Substitutions in a minibinder against an RNA polymerase alpha C-terminal domain protein

The target is an RNA polymerase alpha subunit C-terminal domain-containing protein from Flavobacteriaceae.

Target sequence: MVTYKEFLKALEAVKKFKEQISDLHRDVEDKVGTISNFIGVDKDTKIYRLPLSKRTMNILREMNQIDFLEGTTKDLAKISLKELSRTKNAGRKTIDEIKKLCLFANLEMKT

Starting binder sequence: SNPSDAGLSPAERAMAAMYRRTARVLIPEFRGDIDLFRRLLAQLRPQRVDDREGRRLKRRLRDAMAEPRRLIRRLQRFVQ

Structure prediction before any mutation:
Amino acid sequence: MVTYKEFLKALEAVKKFKEQISDLHRDVEDKVGTISNFIGVDKDTKIYRLPLSKRTMNILREMNQIDFLEGTTKDLAKISLKELSRTKNAGRKTIDEIKKLCLFANLEMKT
Amino acid sequence: SNPSDAGLSPAERAMAAMYRRTARVLIPEFRGDIDLFRRLLAQLRPQRVDDREGRRLKRRLRDAMAEPRRLIRRLQRFVQ
Repeated sequence: MVTYKEFLKALEAVKKFKEQISDLHRDVEDKVGTISNFIGVDKDTKIYRLPLSKRTMNILREMNQIDFLEGTTKDLAKISLKELSRTKNAGRKTIDEIKKLCLFANLEMKT
Repeated sequence: SNPSDAGLSPAERAMAAMYRRTARVLIPEFRGDIDLFRRLLAQLRPQRVDDREGRRLKRRLRDAMAEPRRLIRRLQRFVQ
């Protein structure tokens, strides 16, 4: 027969598991949600229409290495990762955002 | 009326009935959690999310799935 002590141990394990599941679910949604924002993006999407953060858009405008009005994702991928890393305002989040978007559009960024 | 309760006191029978009732509620919930984890793993299989973070999340999900399976086995002993 199951003891009361064994039953309480089972309930404690249930409580701990339920606390963990919500965090894990949230982390997956955050990861997948970033990709869903890129739906419809391809190599010919105009840069001003890209689902990039306002901060990243401002950095791209300040770099002045692409035509912001006529440029596309393909032109964005031509900016090297080395060049992006040298840009004072382009932190890791901005570089990761651009890398993920180019990857989604099936473009390799220059190193 | 349950044959597994033969030889139990009235208090012991009441406890065993409570354990069975609790297990019958929780087992389906954990099966649902396993299905949720399978769906989350499927969302992380595409190459676009197969980076260091995505691989870490897949590992966490696979490791986490062992717990509800273990809990189901524990609770099934209560249903006796």

Nothing here is measured: the structures are predicted, and each effect is judged by how the predicting model scores the interface.

Trial 1 puts alanine in place of Thr22, in the binder's first helix, and is predicted to be harmful. The threonine rests against target Phe7, and with alanine the model cannot place the binder reliably. The smaller side chain may leave too little surface against the aromatic ring.

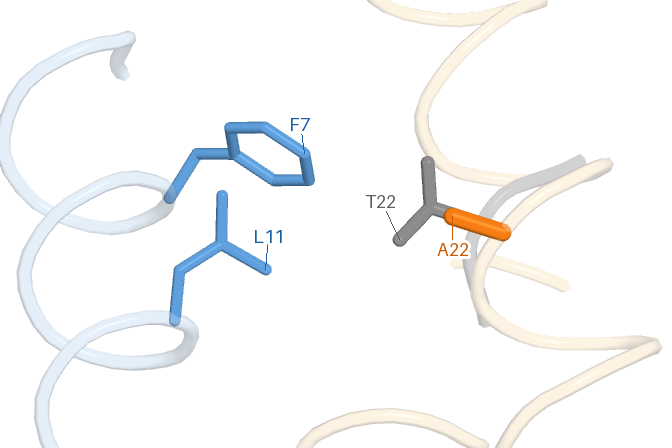
Alanine in place of binder Thr22 near target Phe7 and Leu11, with the old side chain gray, the new one orange and target residues blue. Here and below, any dashes link polar atoms that lie close in one sampled model; the text goes by what most predictions agree on, which may be fewer bonds.

Trial 2 returns to the start and combines threonine in place of Leu44 with tryptophan in place of Glu53, for a predicted loss. Binder Leu44 touches target Val28, while Glu53, in the second helix, forms a salt bridge with target Lys31. The variant has no dependable pose. Either the reduced hydrophobic surface or the missing negative charge could be responsible.

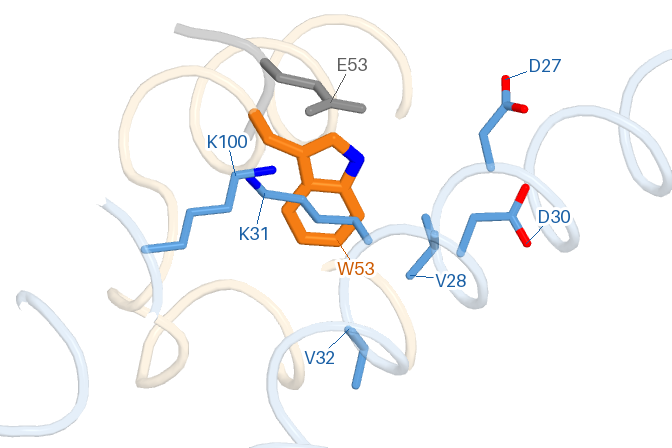
Tryptophan in place of binder Glu53, with target residues including Asp27, Asp30 and Lys31.

In trial 3, tryptophan in place of Glu12 and arginine in place of Asp33 give a design inferior to the start by the score. Binder Glu12 lies against target Met1, and binder Asp33 meets target Phe17 and Ile21 while pairing with Lys18. Arginine would bring a like charge toward that lysine, a plausible cost, but the new pose is uncertain and neither substitution is tested alone.

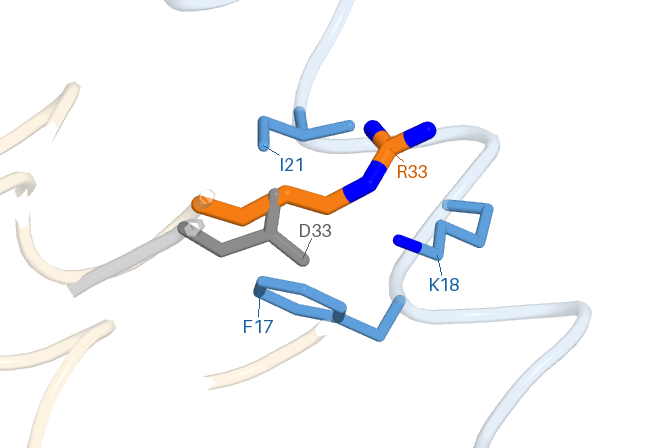
Arginine in place of binder Asp33, beside target Phe17, Lys18 and Ile21.

Trial 4 has alanine in place of Leu26, isoleucine in place of Leu57 and leucine in place of Ala64. Together they are predicted to be harmful. In the start, binder Leu26 covers target Val14, Leu57 lies along target Asp27 and Lys31, and Ala64 only grazes target Phe17 and Leu24. Lost packing and crowding are both possible, and there is no trustworthy structure to distinguish them.

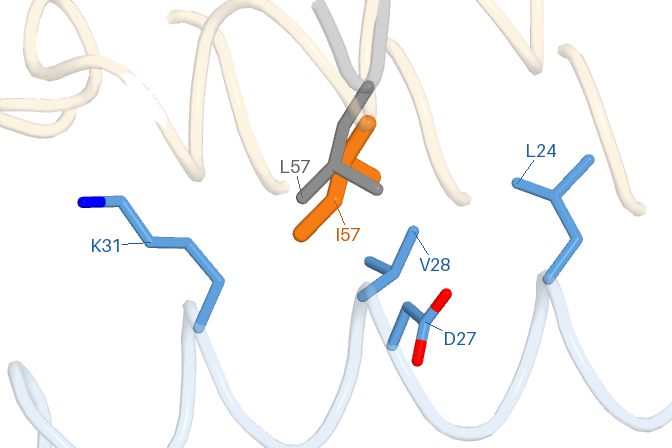
Isoleucine in place of binder Leu57, with target Leu24, Asp27, Val28 and Lys31.

Trial 5, isoleucine in place of Arg60, is a predicted loss. This second-helix arginine both leans on target Leu24 and makes a salt bridge with target Asp27. Isoleucine offers hydrocarbon but has neither the reach nor the charge, which may be why the model no longer settles on a placement.

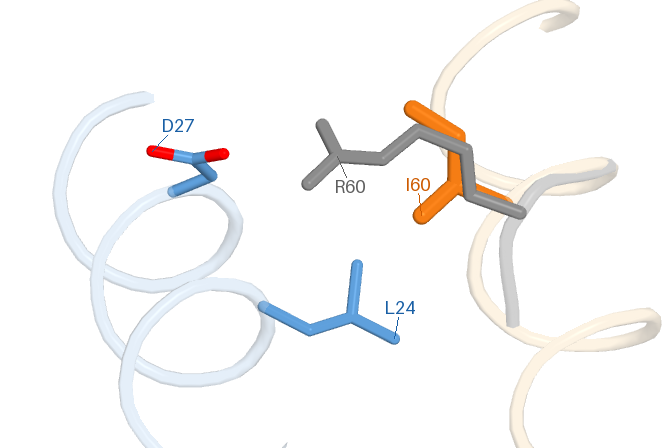
Isoleucine in place of binder Arg60, near target Leu24 and Asp27.

Trial 6 introduces arginine in place of Glu53, phenylalanine in place of Leu61 and serine in place of Ala64, and is inferior by the score. The substitutions reverse the charge facing target Lys31, enlarge a side chain that meets target Leu24, and add a hydroxyl at a marginal contact. Repulsion from the lysine is one possible explanation, though the complex is too uncertain to show it.

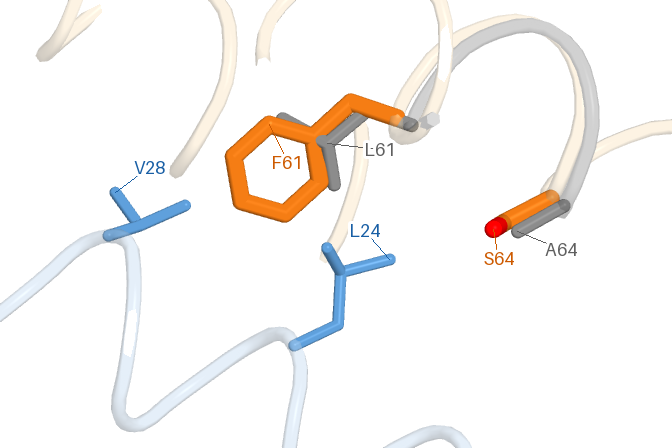
Phenylalanine in place of binder Leu61 and serine in place of Ala64, with target Leu24 and Val28.

Trial 7 uses tyrosine in place of Phe30, lysine in place of Gln43 and serine in place of Asp51, a set predicted to be harmful. Binder Phe30 sits against target Val14 and Phe17, Gln43 brushes target Val28 and Val32, and the loop residue Asp51 pairs with target Lys31. A hydroxyl on a nonpolar patch or the loss of that pairing might explain the unreliable pose. The start remains the best design so far.

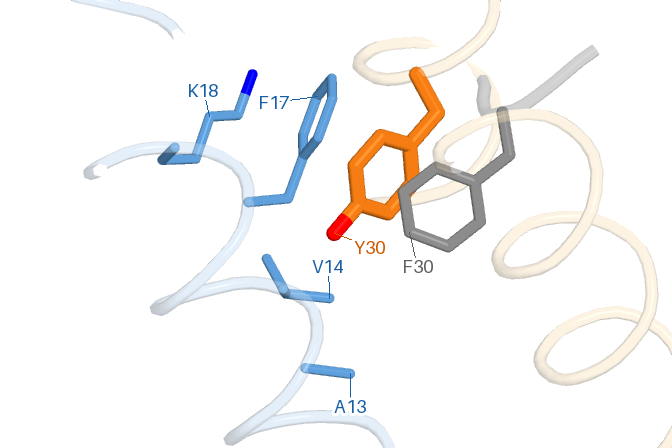
Tyrosine in place of binder Phe30, with target Ala13, Val14, Phe17 and Lys18.

Trial 8 puts phenylalanine in place of Tyr19 and is predicted to be helpful. The first-helix tyrosine touches target Val2, Thr3 and Phe7 and hydrogen-bonds to the backbone of target Tyr4. Phenylalanine gives up that bond and lies against Val2, Tyr4 and Phe7, suggesting that the ring matters more than the hydroxyl here. Elsewhere, binder Glu53 adds packing against target Lys31, while binder Met18 leaves target Phe7. The substitution is carried forward.

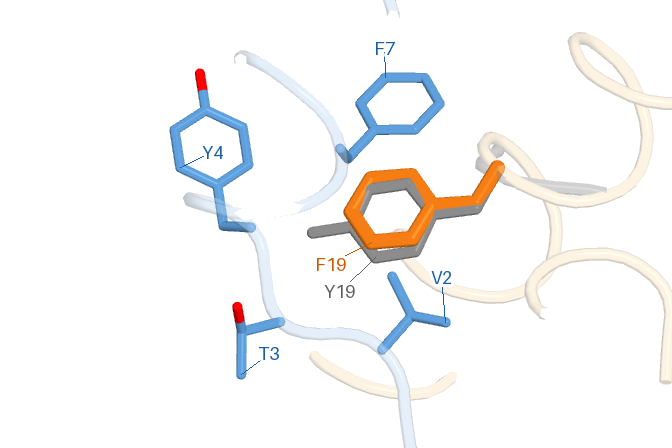
Phenylalanine in place of binder Tyr19, among target Val2, Thr3, Tyr4 and Phe7.

Trial 9, glycine in place of Pro68, brings a predicted gain. The proline presses on target Phe17, which glycine hardly reaches. Binder Asp33 and Phe37 also lose that ring, while binder Phe19 gains target Thr3 and binder Phe30 gains target Lys18. These contacts do not readily explain the result, but removing a proline may relieve strain within the second helix. Gly68 is kept.

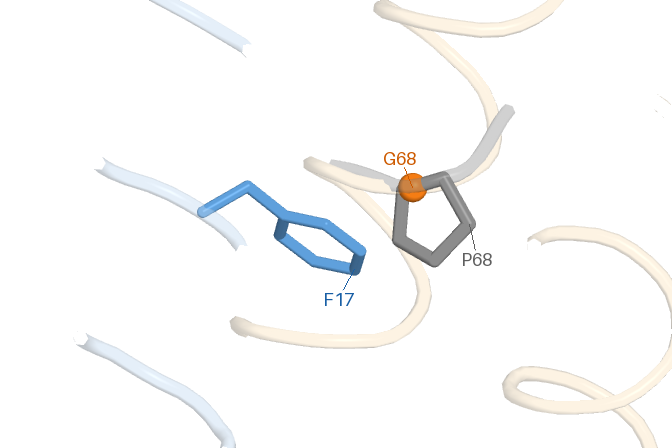
Glycine in place of binder Pro68, next to target Phe17.

Trial 10 pairs tyrosine in place of Phe19 with methionine in place of Phe78, and is superior by the score to the best design so far. The restored tyrosine meets target Val2, Tyr4 and Phe7 without its earlier hydrogen bond. Methionine retains target Val2 and Phe7 but loses Ala10. Binder Asp33 and Phe37 regain target Phe17, and binder Glu67 hydrogen-bonds to target Gln20. A flexible methionine may let the helices settle differently, although the credit cannot be divided. Both are kept, so the earlier preference for phenylalanine at position 19 need not be general.

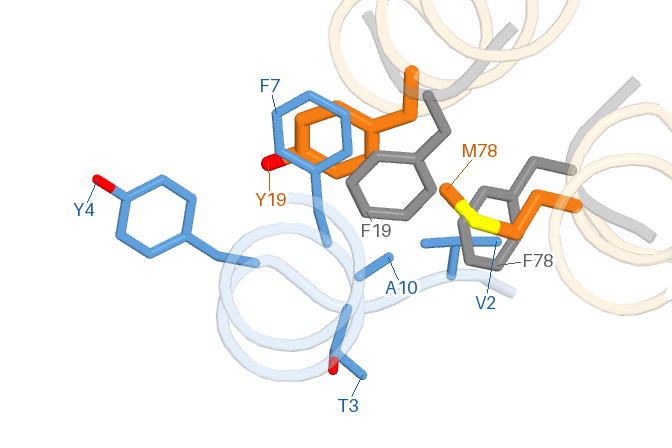
Tyrosine in place of binder Phe19 and methionine in place of Phe78, with target residues including Val2, Tyr4, Phe7 and Ala10.

In trial 11, alanine in place of Phe37 and isoleucine in place of Met65 produce a predicted loss. Binder Phe37 spans target Phe17, Ile21 and Leu24, whereas alanine only skims Ile21. Position 65 has no consistent target contact with either side chain. Removing the ring from this hydrophobic stretch seems the likelier cause, though isoleucine could affect the binder's own fold.

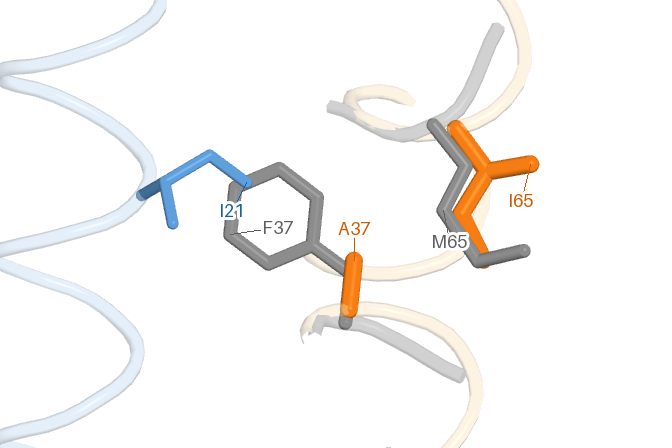
Alanine in place of binder Phe37 and isoleucine in place of Met65, with target Ile21.

Trial 12 takes leucine in place of Glu29 and phenylalanine in place of Leu61, and is predicted to be very harmful. Binder Glu29 forms a salt bridge with target Lys18 and a backbone hydrogen bond with target Arg49, though it also lies near the like-charged target Glu70. Binder Leu61 touches target Leu24. The variant cannot be placed with confidence, perhaps because of the lost charge or the added bulk. Phe61 also appears in trial 6, there too with other substitutions.

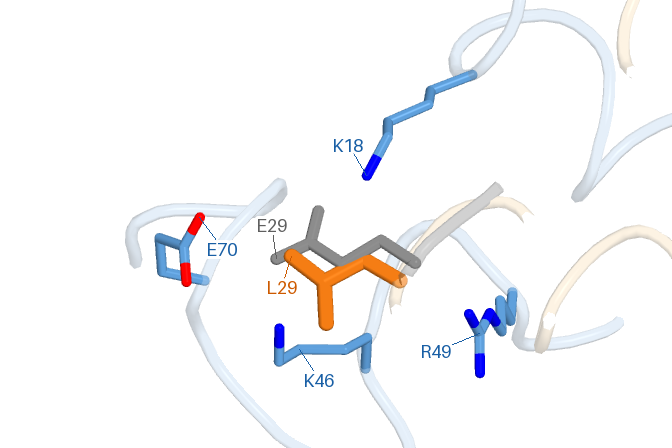
Leucine in place of binder Glu29, with target Lys18, Lys46, Arg49 and Glu70.

Trial 13 combines tryptophan in place of Ala16, tyrosine in place of Arg39 and phenylalanine in place of Arg74. The predicted loss is large. Binder position 16 goes from grazing target Met1 to contacting Tyr4 and Phe7, and position 74 extends from target Ala10 to Val2, Glu6 and Phe7 as well. Position 39 loses target Ile39. The pose shifts, separating binder Tyr19 from target Val2 and binder Thr22 from target Phe7, so the new rings may be displacing more useful packing.

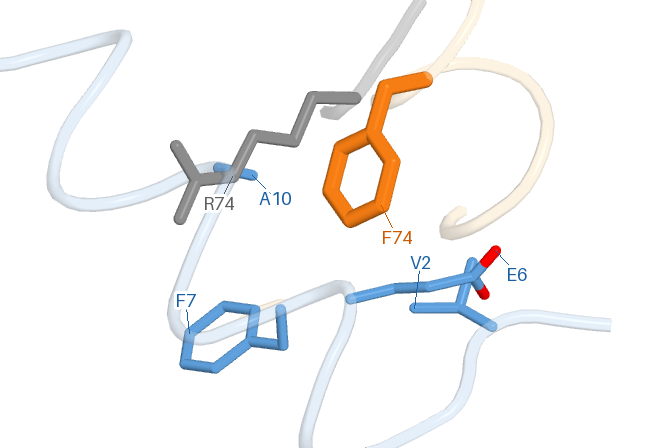
Phenylalanine in place of binder Arg74, with target Val2, Glu6, Phe7 and Ala10.

Trial 14 puts lysine in place of Arg39 in the design from trial 10, for a predicted gain. Both side chains are positive and both touch target Ile39, so the local contact does not explain it. Farther away, binder Tyr19 gains a hydrogen bond to the backbone of target Val2, Met78 reaches target Ala10, and Asp33 loses target Phe17. This becomes the best design so far.

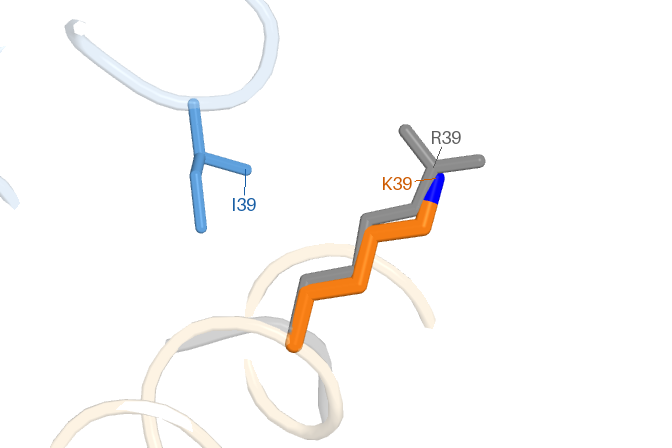
Lysine in place of binder Arg39, beside target Ile39.

Trial 15 brings leucine in place of Phe30, valine in place of Gln43 and isoleucine in place of Pro46, and is far superior by the score. Leucine keeps target Val14 and Phe17 but drops Lys18. Near the end of the first helix, position 43 exchanges target Ile39 for Val32, Lys100 and Phe104. Isoleucine lies against target Asp96, Lys99 and Lys100, where proline makes no lasting contact. Binder Lys39 now meets target Leu103 and Phe104, while binder Glu29 leaves target Lys46, Arg49 and Glu70. The nonpolar side chains appear to engage another target helix, perhaps aided by removal of the proline. No substitution is isolated, and all three are carried forward.

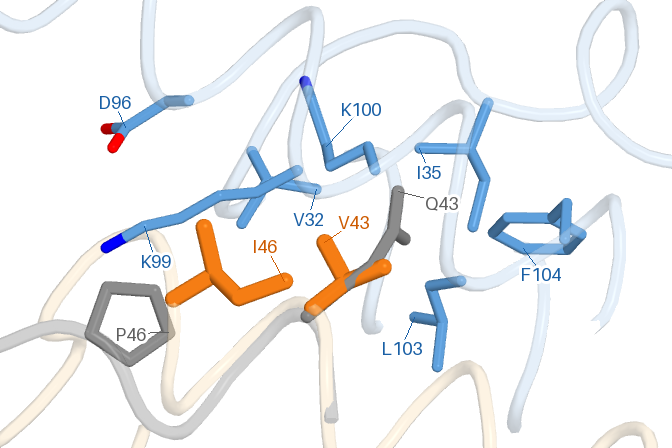
Valine in place of binder Gln43 and isoleucine in place of Pro46, with target residues including Val32, Asp96, Lys99, Lys100 and Phe104.

Trial 16 has aspartate in place of Leu40, methionine in place of Leu61 and tyrosine in place of Arg74, and is predicted to be harmful. Binder Leu40 covers target Val28 and Ile35. Aspartate keeps Val28 and hydrogen-bonds to target His25, but loses Ile35. Methionine adds target Val28 to the existing Leu24 contact, and tyrosine stays on target Ala10. Binder Met18 loses target Tyr4 and Phe7. Holding a charge against a nonpolar surface may cost more than the hydrogen bond returns, though the other substitutions could contribute.

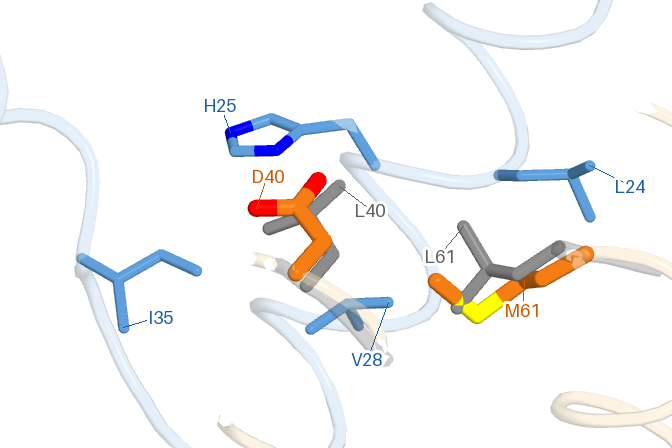
Aspartate in place of binder Leu40 and methionine in place of Leu61, with target Leu24, His25, Val28 and Ile35.

Trial 17, proline in place of Asp51, gives a large predicted loss. The aspartate, in the loop between the binder's helices, forms a salt bridge with target Lys31, and proline has no stable target contact. Binder Asp33 and Phe37 also lose target Phe17, and Lys39 loses target Leu103. New contacts, such as binder Leu36 with target Phe104, do not compensate. Both the missing charge and proline's constraint on the loop may matter.

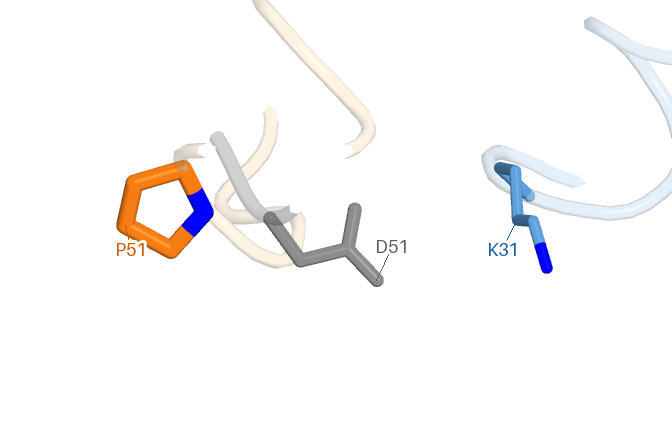
Proline in place of binder Asp51, near target Lys31.

The overall best is the design from trial 15, which is far superior to the start by the score and has a confidently predicted interface. It differs from the start by Leu30, Lys39, Val43, Ile46, Gly68 and Met78.

Final binder sequence: SNPSDAGLSPAERAMAAMYRRTARVLIPELRGDIDLFRKLLAVLRIQRVDDREGRRLKRRLRDAMAEGRRLIRRLQRMVQ

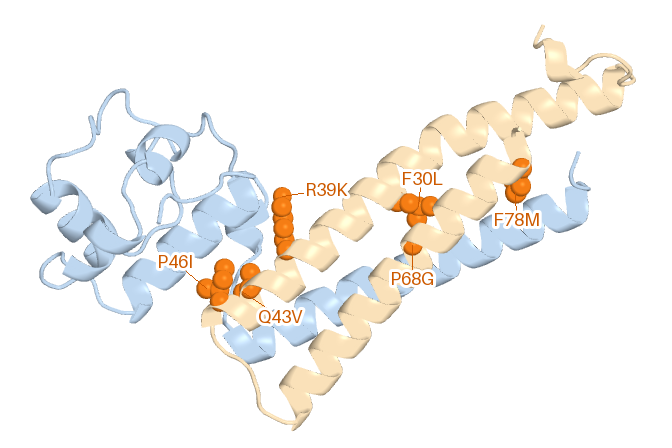
The whole final complex, with the target pale blue, the binder pale orange and side chains that differ from the start as orange spheres.

The predictions favor a binder that lays a mostly hydrophobic face along the target's long N-terminal helix. Around target Val2, Tyr4 and Phe7, this means an aromatic ring at binder position 19, threonine rather than alanine at 22, and a nonpolar side chain such as methionine at 78. From target Val14 to Val28, the packing comes largely from binder leucines 26, 30, 40, 44, 57, 61 and 71 and the ring of Phe37. The favored design also reaches the target helix running through Asp96 and Phe104, using lysine at binder position 39 and branched hydrophobic residues at 43 and 46.

Beside this face, the predictions favor complementary charges: acids at binder positions 29 and 33 for target Lys18, acids at 51 and 53 for target Lys31, and arginine at 60 for target Asp27. Of these, only positions 51 and 60 are tested singly. They disfavor proline at binder positions 51 and 68, and possibly 46. On the less direct evidence of combined substitutions, they also disfavor shrinking binder Phe37, placing a charge at 40 or phenylalanine at 61, and crowding extra aromatic rings around target Phe7.